Side-chain replacements in a nanobody directed at ribonuclease VapC

The starting design was a 114-residue nanobody modelled against the ribonuclease VapC from the Terrabacteria group. Nothing was tested at the bench: all structures and all effects on binding were computed.

Target sequence: MKLVDANVLLYAVDRGAEHHRVAKAWLDAAIAGPETVLMPWVSLLAFVRLVTHPSVYEHPLQVGQALDVVDGWLAAAAVVAPEPDARHAARLRELLDATGRGGNLVNDAHLAALALAHRASVVTFHSDFGRFPGVTWERPD

Starting nanobody: QVQLVESGGGLVQAGGSLRLSCAASGSISSFLAIGWYRQAPGKQRELVAAILLKDILTYADSVKGRFTLSRDNAKNTVYLQMNSLKPEDTAVYYCNVLDEGEYWGQGTQVTVSS

Predicted starting complex, target first:
């Protein structure tokens, strides 16, 4: 299973972004492929907030356009939006204790905890996931 | 609430350089976005450059290739290196953070003389 970080989603849609082609090619292939693609709502909401924000883009999407993109992803047979299970808080505690840090790592620890629960690899352009014990991650190529 | 302090503005001749700093009271790696906006007299505030989701850099078309955004997470500071400055870059430059809410600094004046 693959669990998608928000930066992959944003790169896949933003045609002007540095890693657009790689992210789009990876995401299109993953969605059409046989392996389950986990799109957590923390990643989907970060995507929607950024692409619709006039402080972020000169030409932001309208909310309806951004949600149409999300609807398209969630309609794919391979795509599932995972929810935390009863052990989620315990996993967060273990991951954040191992780093000795909270604050800026809490959202990444949330993604890492979801990935552990599903035995998934986190797909991201950011390397901070290497600090979470037992978590595998990979960069789109 | 997030406190933002801009510095590094000033008067510079066309073709010159300035480096702006924005010091944040919270961790900059946890924000959804942090960046720079500017407002010239009689104009609307416009995006200059921003960091999204920790590492995605976005620039306004008018500054691409001339301005470079960088950060120091240990100091909770974002820098805007402005090279090849033009008179049309004259504005008040504001730091902005997008997190749970949207927060603005007080602004720093940049004046580019011909």
């Amino acid at each position: 299973m693959k669990l998608v970080d928000a930066n992959v989603l944003l790169y896949a849609v933003d045609r002007g972004a540095e890693h657009h082609r790689v992210a789009k090619a990876w995401l299109d292939a993953a969605i059409a492929g046989p392996e389950t693609v986990l799109m957590p709502w923390v990643s989907l909401l970060a995507f929607v907030r950024l692409v619709t924000h006039p402080s972020v883009y000169e030409h932001p999407l309208q909310v309806g356009q951004a949600l149409d993109v999300v609807d398209g992803w969630l309609a794919a047979a391979a795509v599932v939006a995972p929810e935390p299970d009863a052990r989620h808080a315990a996993r967060l505690r273990e991951l954040l204790d191992a780093t000795g840090r909270g604050g800026n790592l809490v959202n990444d620890a949330h993604l890492a905890a979801l990935a552990l629960a599903h035995r998934a690899s986190v797909v991201t352009f950011h390397s901070d996931f290497g600090r979470f014990p037992g978590v595998t991650w990979e960069r789109p190529d | 609430q997030v406190q933002l302090v801009e510095s590094g503005g000033g008067l510079v001749q066309a073709g010159g350089s300035l480096r702006l700093s924005c010091a944040a009271s919270g961790s900059i790696s946890s924000f959804l976005a942090i960046g720079w906006y500017r407002q010239a007299p009689g104009k609307q505030r416009e995006l200059v450059a921003a960091i999204l989701l920790k590492d995605i850099l976005t620039y306004a078309d008018s500054v691409k290739g001339r301005f470079t955004l960088s950060r120091d997470n240990a100091k909770n500071t974002v820098y805007l290196q402005m090279n090849s400055l033009k008179p049309e870059d004259t504005a008040v430059y504001y730091c902005n953070v997008l997190d749970e809410g949207e927060y603005w600094g007080q602004g720093t004046q940049v004046t580019v003389s011909s």

Residues are numbered sequentially along each chain, not by an antibody scheme. CDR2 lay at the centre of the interface, its Leu52, Leu53 and Ile56 covering a largely nonpolar surface formed by target Ala6, Asn7, Leu10, Tyr11, Leu50, Val56 and Tyr57. Binder Lys54 formed a salt bridge with target Asp108 and, with its neighbour Asp55, rested against target His126. CDR1 reached target Asn104 and the helix bearing Ala46, Arg49 and Leu50, while CDR3 met target Arg49, His53 and Ser55. In the framework, Tyr37 hydrogen-bonded to the backbone of target Ser55 and Val56, and Asp61 lay near the like-charged target Glu58. Each trial was built on and compared with the reference, the best design up to that point.

Trial 1. The combination of L32K, D55S and I56S was predicted to bind worse than the starting design. The variant could not be placed reliably on the target, so only the old contacts offered clues. Lysine at binder position 32 would have brought a positive charge close to target Arg49, and serine at 56 would have covered less of target Leu10 and Tyr11 than isoleucine had. Neither effect could be separated from the loss of binder Asp55.

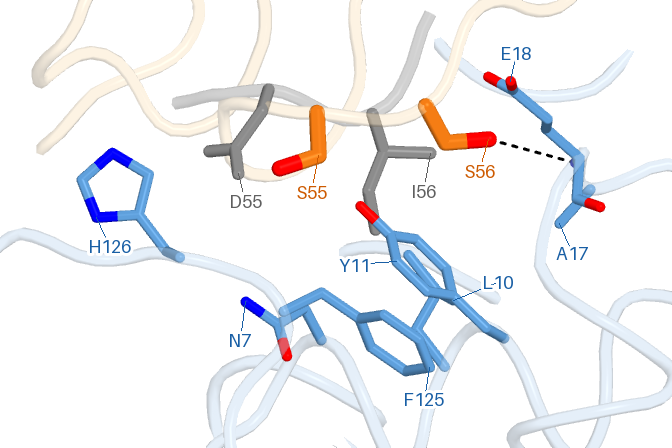
I56S and D55S near target Asn7, Leu10, Tyr11 and His126, with old side chains in gray, new ones in orange and target residues in blue. Each close-up shows one of several predicted models, with close polar atoms joined by dashes; the text goes by what most predictions agree on, which may be fewer bonds.

Trial 2. D55Q alone was expected to hurt binding. Binder Asp55 had lain against target His126, and no dependable pose emerged with glutamine. The replacement removed a negative charge and lengthened the side chain, suggesting that a short carboxylate suited the space beside the histidine.

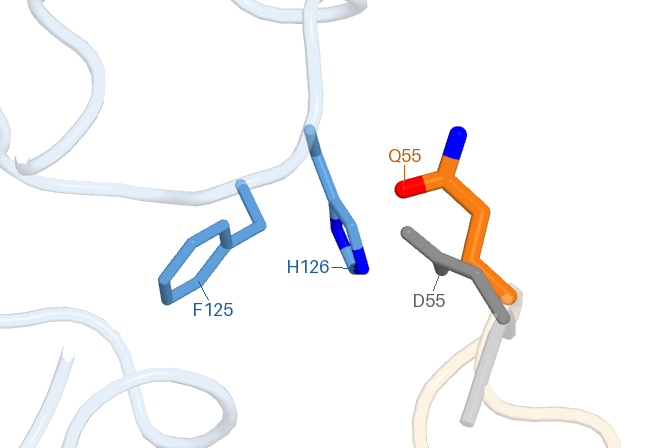
D55Q beside target Phe125 and His126.

Trial 3. Together, S30I, L32M, L53F and D99E were predicted to impair binding, and the position of the nanobody became uncertain. Binder Leu53 had nestled among target Ala6, Asn7, Leu10 and Leu50, where a rigid aromatic ring may have been too bulky. The other replacements, at positions facing target Asn104 and Arg49, could also have contributed.

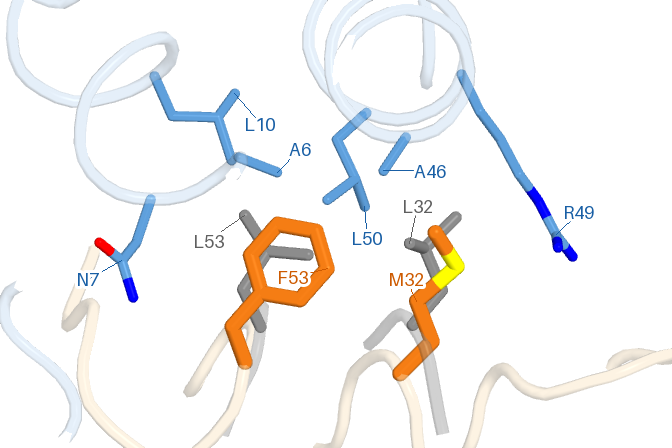
L53F and L32M with target Ala6, Asn7, Leu10, Ala46, Arg49 and Leu50.

Trial 4. A variant carrying S30T, L52W, K54H and D55V was predicted to bind worse. Its contacts could not be assigned with confidence. Histidine, being short and mostly neutral, was unlikely to preserve the salt bridge from binder Lys54 to target Asp108. Tryptophan may also have overfilled the site that binder Leu52 had occupied among target Leu10, Leu50, Val56 and Tyr57.

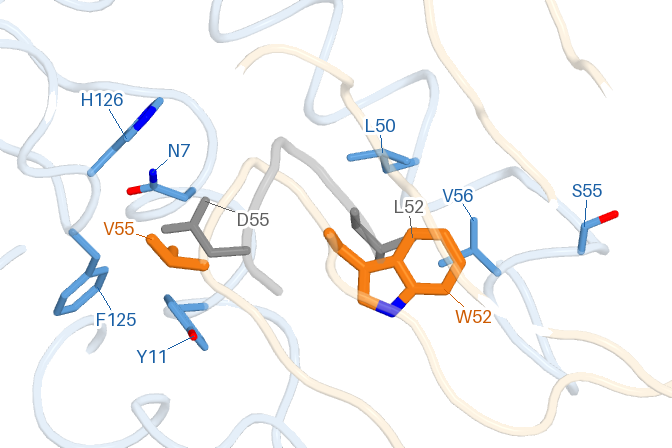
L52W and D55V with target Tyr11, Leu50, Val56 and His126.

Trial 5. S29F left predicted binding essentially unchanged and was not retained. Binder Ser29 had touched and hydrogen-bonded to target Asn104. Phe29 made a hydrogen bond to the same residue through its backbone, although close packing there was lost at both binder positions 29 and 30. This part of the interface appeared to depend little on the side chain at 29.

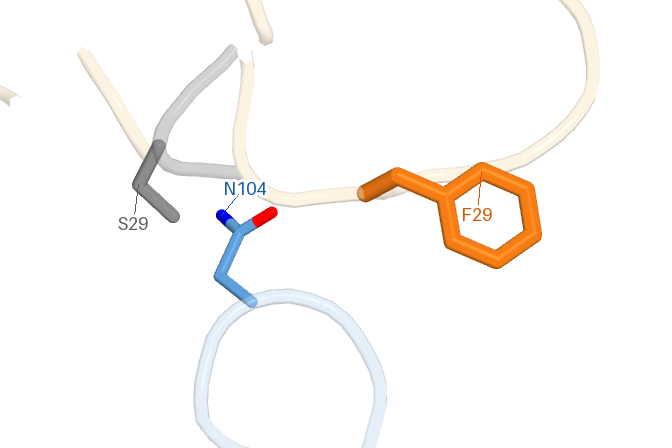
S29F near target Asn104, with the old binder laid onto the new pose.

Trial 6. S29N, I56V and L98D were jointly expected to hurt binding. No trustworthy arrangement of the complex was obtained. Valine offered less carbon than binder Ile56 had presented to target Asn7, Leu10 and Tyr11, and aspartate put a charge where binder Leu98 had leaned on target His53. Loss of nonpolar contact at either site was a plausible cause.

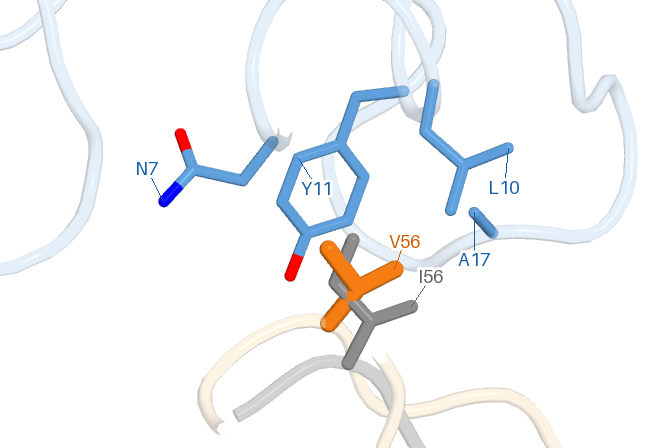
I56V with target Asn7, Leu10, Tyr11 and Ala17.

Trial 7. The single replacement I56W was predicted to impair binding and left the pose unresolved. Tryptophan is hydrophobic but much larger and flatter than isoleucine. The surface formed by target Asn7, Leu10 and Tyr11 therefore seemed to call for a particular shape as well as nonpolar character.

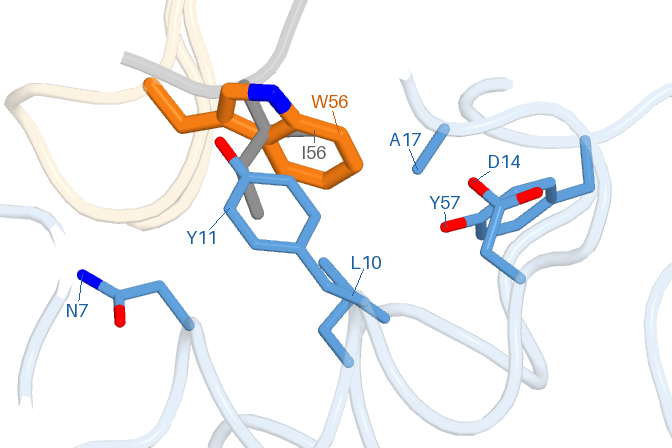
I56W with target Asn7, Leu10, Tyr11, Asp14 and Tyr57.

Trial 8. With S29W, L32I, L98I and D99Y, the nanobody was predicted to bind worse, and its new contacts remained unknown. Isoleucine branches closer to the backbone than leucine, which may have spoiled the fit of binder position 32 against target Ala46, Arg49 and Leu50, or of position 98 against target His53. The two added aromatic residues could not be ruled out as causes.

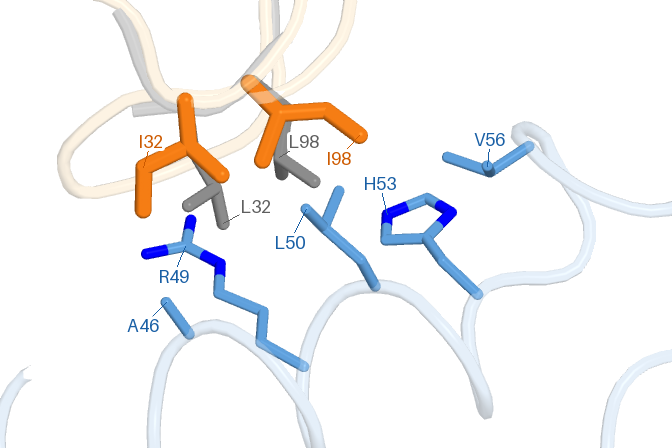
L32I and L98I with target Ala46, Arg49, Leu50, His53 and Val56.

Trial 9. L52F on its own was expected to hurt binding. Binder Leu52 had fitted among target Leu10, Leu50, Val56 and Tyr57, whereas the phenylalanine variant found no convincing placement. Taken with the tryptophan in trial 4, this suggested that the site had little room for an aromatic ring.

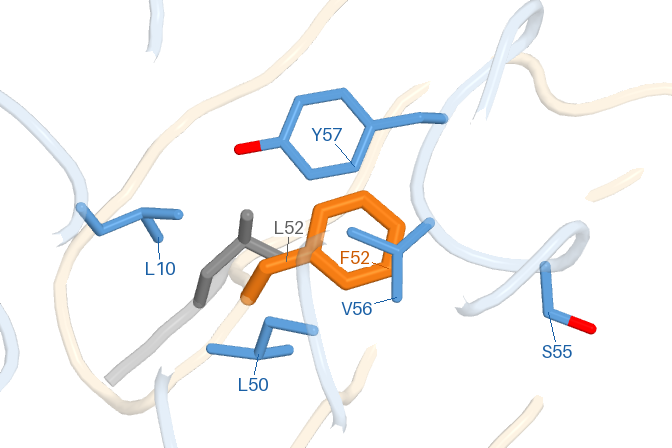
L52F among target Leu10, Leu50, Val56 and Tyr57, with the variant laid onto the earlier design's pose.

Trial 10. L98S was predicted to impair binding, and the modelled complex was too uncertain to interpret. Binder Leu98 had rested on target His53, a contact that a small polar serine probably could not maintain. As a single replacement, it pointed to a role for this CDR3 leucine that trials 6 and 8 had left ambiguous.

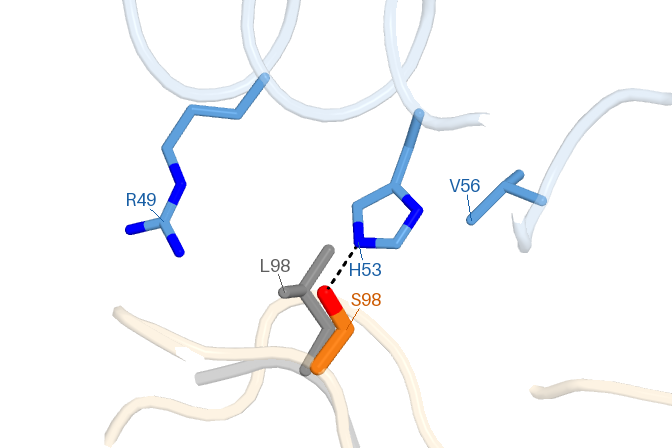
L98S near target Arg49, His53 and Val56.

Trial 11. Introducing I56L, L57R and E100D gave a design predicted to bind worse, so the starting design remained the reference. Binder Leu57 had made no consistent contact with the target, and Glu100 had only grazed target Arg49. The altered branching at binder position 56 was thus a natural suspect, but with three replacements and no reliable pose the cause stayed open.

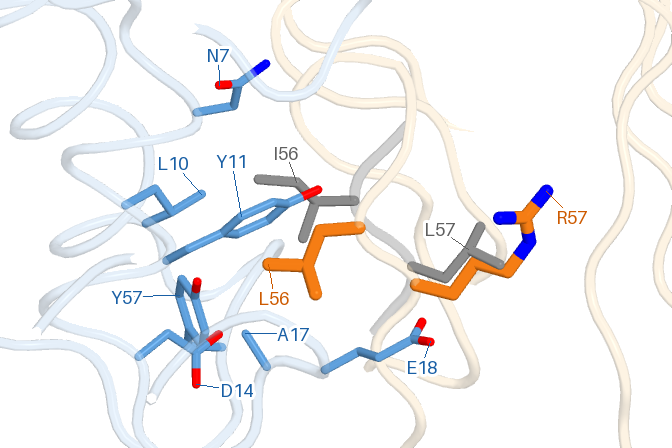
I56L and L57R with target Asn7, Leu10, Tyr11, Asp14 and Glu18.

Trial 12. T58N was predicted to improve binding, and the variant became the reference. Binder Thr58 had only brushed target Val56. Asn58 hydrogen-bonded to the backbone of that residue and lay against target Tyr57, while framework Leu47 of the binder also came into contact with target Val56. The amide of asparagine reaches farther than the hydroxyl of threonine, which probably let it engage the main chain of this target loop.

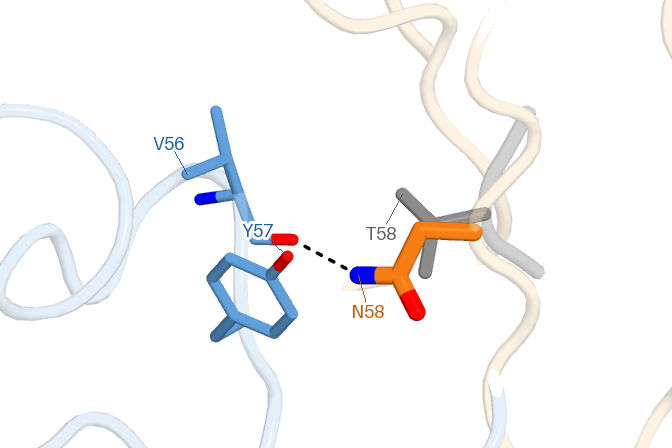
T58N beside target Val56 and Tyr57.

Trial 13. The set L32S, L52D, L53F and L98I was predicted to bind far worse than the new reference and was discarded. All four binder leucines had packed against the target, those at 32, 52 and 53 converging on target Leu50. The variant had no well-defined pose. Burying aspartate in the nonpolar site at 52 was probably costly, although its share of the loss was not isolated.

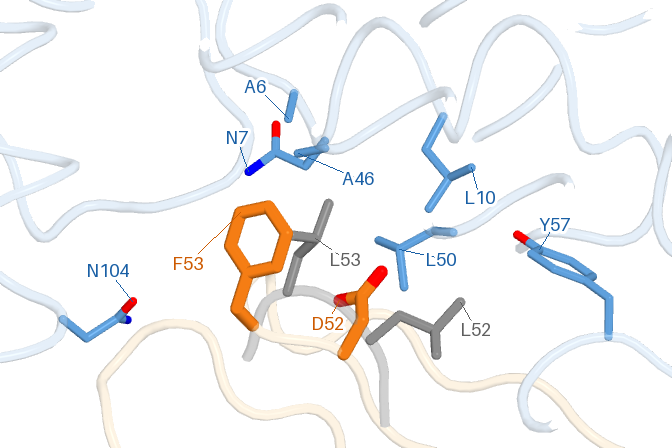
L53F and L52D near target Ala6, Asn7, Leu10, Leu50 and Tyr57, with the variant laid onto the earlier design's pose.

Trial 14. S30T, L32E and L52V together were expected to help binding, and all were carried forward. Binder Glu32 formed a salt bridge with target Arg49 and still packed against target Arg49 and Leu50, though no longer Ala46. The smaller binder Val52 kept target Leu50 and Val56 but released Leu10 and Tyr57, and Thr30 met target Asn104 as serine had. Elsewhere, binder Asp55 gained a backbone hydrogen bond to target Tyr11, Asp99 lost its bond to target Arg49, and Leu47 left target Val56. The new charge pair was the likeliest source of the gain, consistent with the result for lysine in trial 1, but neither replacement was tested alone.

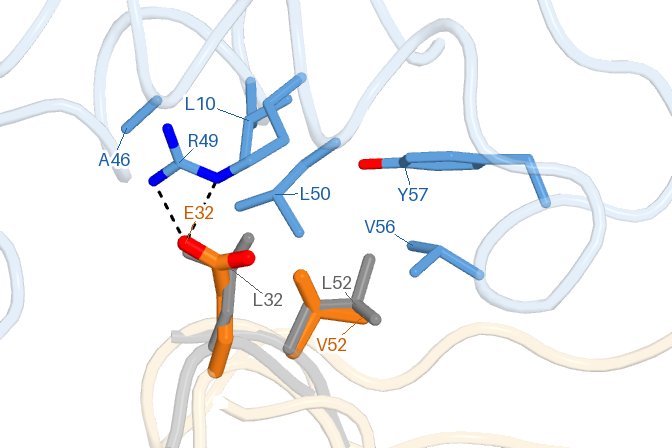
L52V and L32E with target Leu10, Ala46, Arg49, Leu50, Val56 and Tyr57.

Trial 15. After S29F, T30S, K54R and E102Q, the design was predicted to bind far better and became the reference. In the previous reference, binder Lys54 had formed salt bridges with target Asp108 and Asp128. Arg54 kept only the bridge to Asp108 but added a hydrogen bond to target His126 while still lying against it, as a broad, flat guanidinium group can. Binder Phe29 and Ser30 merely skimmed target Asn104, and Gln102 lost the hydrogen bond to target Ser55. In the framework, Leu47 settled against target Ser55 and Val56, and Asp61 hydrogen-bonded to target His59. Binder Glu32 kept its salt bridge to target Arg49 but lost the packing there, and Asp55 lost its bond to target Tyr11. The arginine and the closer framework may both have helped, but these mixed changes did not fully explain so large a gain.

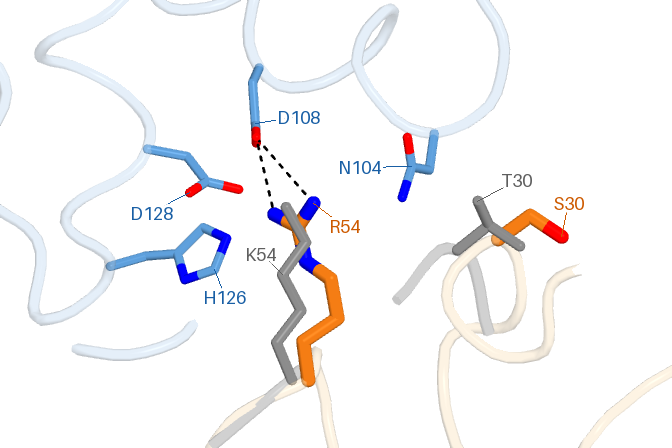
K54R and T30S with target Asn104, Asp108, His126 and Asp128.

Trial 16. F29D, combined with the reversions E32L, V52L and R54K, was predicted to impair binding severely and was not kept. Binder Leu32 packed against target Arg49 without a salt bridge, and Lys54 regained target Asp128 but gave up the hydrogen bond to target His126. Binder Asp29 remained marginal at target Asn104, while Leu47 lost target Ser55 and Asp61 lost target His59. Several earlier contacts returned without compensating: binder Leu52 with target Leu10 and Tyr57, Asp99 with target Arg49, and position 102 with target Ser55. The result supported the joint value of binder Glu32, Val52 and Arg54, although a penalty from Asp29 could not be excluded.

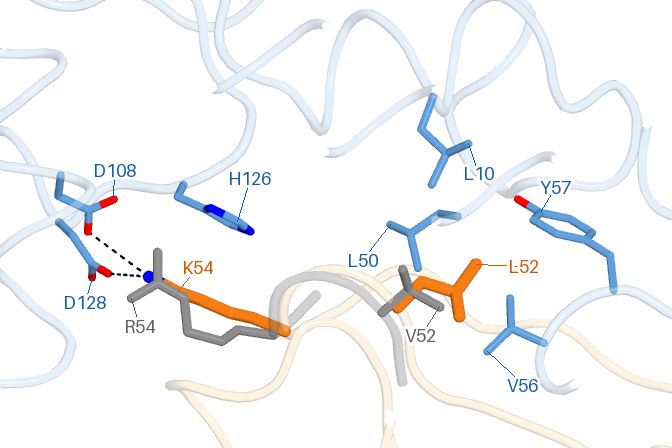
V52L and R54K with target Leu10, Leu50, Val56, Tyr57, Asp108, His126 and Asp128.

The best design overall was that of trial 15, which differed from the start by S29F, L32E, L52V, K54R, T58N and E102Q. It was predicted to bind far better than the starting design, and its interface was modelled with confidence.

Final nanobody: QVQLVESGGGLVQAGGSLRLSCAASGSIFSFEAIGWYRQAPGKQRELVAAIVLRDILNYADSVKGRFTLSRDNAKNTVYLQMNSLKPEDTAVYYCNVLDEGQYWGQGTQVTVSS

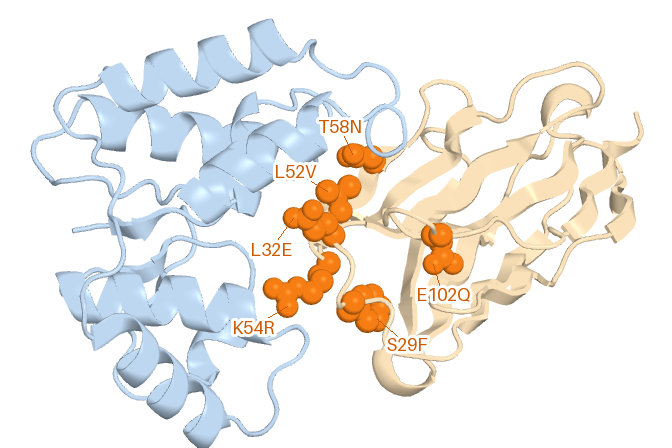
The whole final complex, with the target in pale blue, the binder in pale orange and the side chains that differ from the start as orange spheres.

For this target, the predictions favored a compact aliphatic centre in CDR2, with binder Val52, Leu53 and Ile56 covering the surface around target Leu10, Tyr11, Leu50 and Val56, supported by binder Leu98 against target His53. Around that centre they favored complementary polar groups: glutamate at 32 facing target Arg49, arginine at 54 reaching target Asp108 and His126, and aspartate at 55 beside target His126. The target loop from Ser55 to His59 was held by binder Asn58 and by framework Tyr37, Leu47 and Asp61. Only T58N was shown to improve predicted binding by itself; support for Glu32, Val52 and Arg54 came from combined replacements, and position 29 accepted serine or phenylalanine about equally. Single replacements argued against aromatic bulk at binder positions 52 and 56, glutamine at 55 and serine at 98. Less directly, the combined trials argued against a positive charge at 32, a negative charge at 52 and phenylalanine at 53.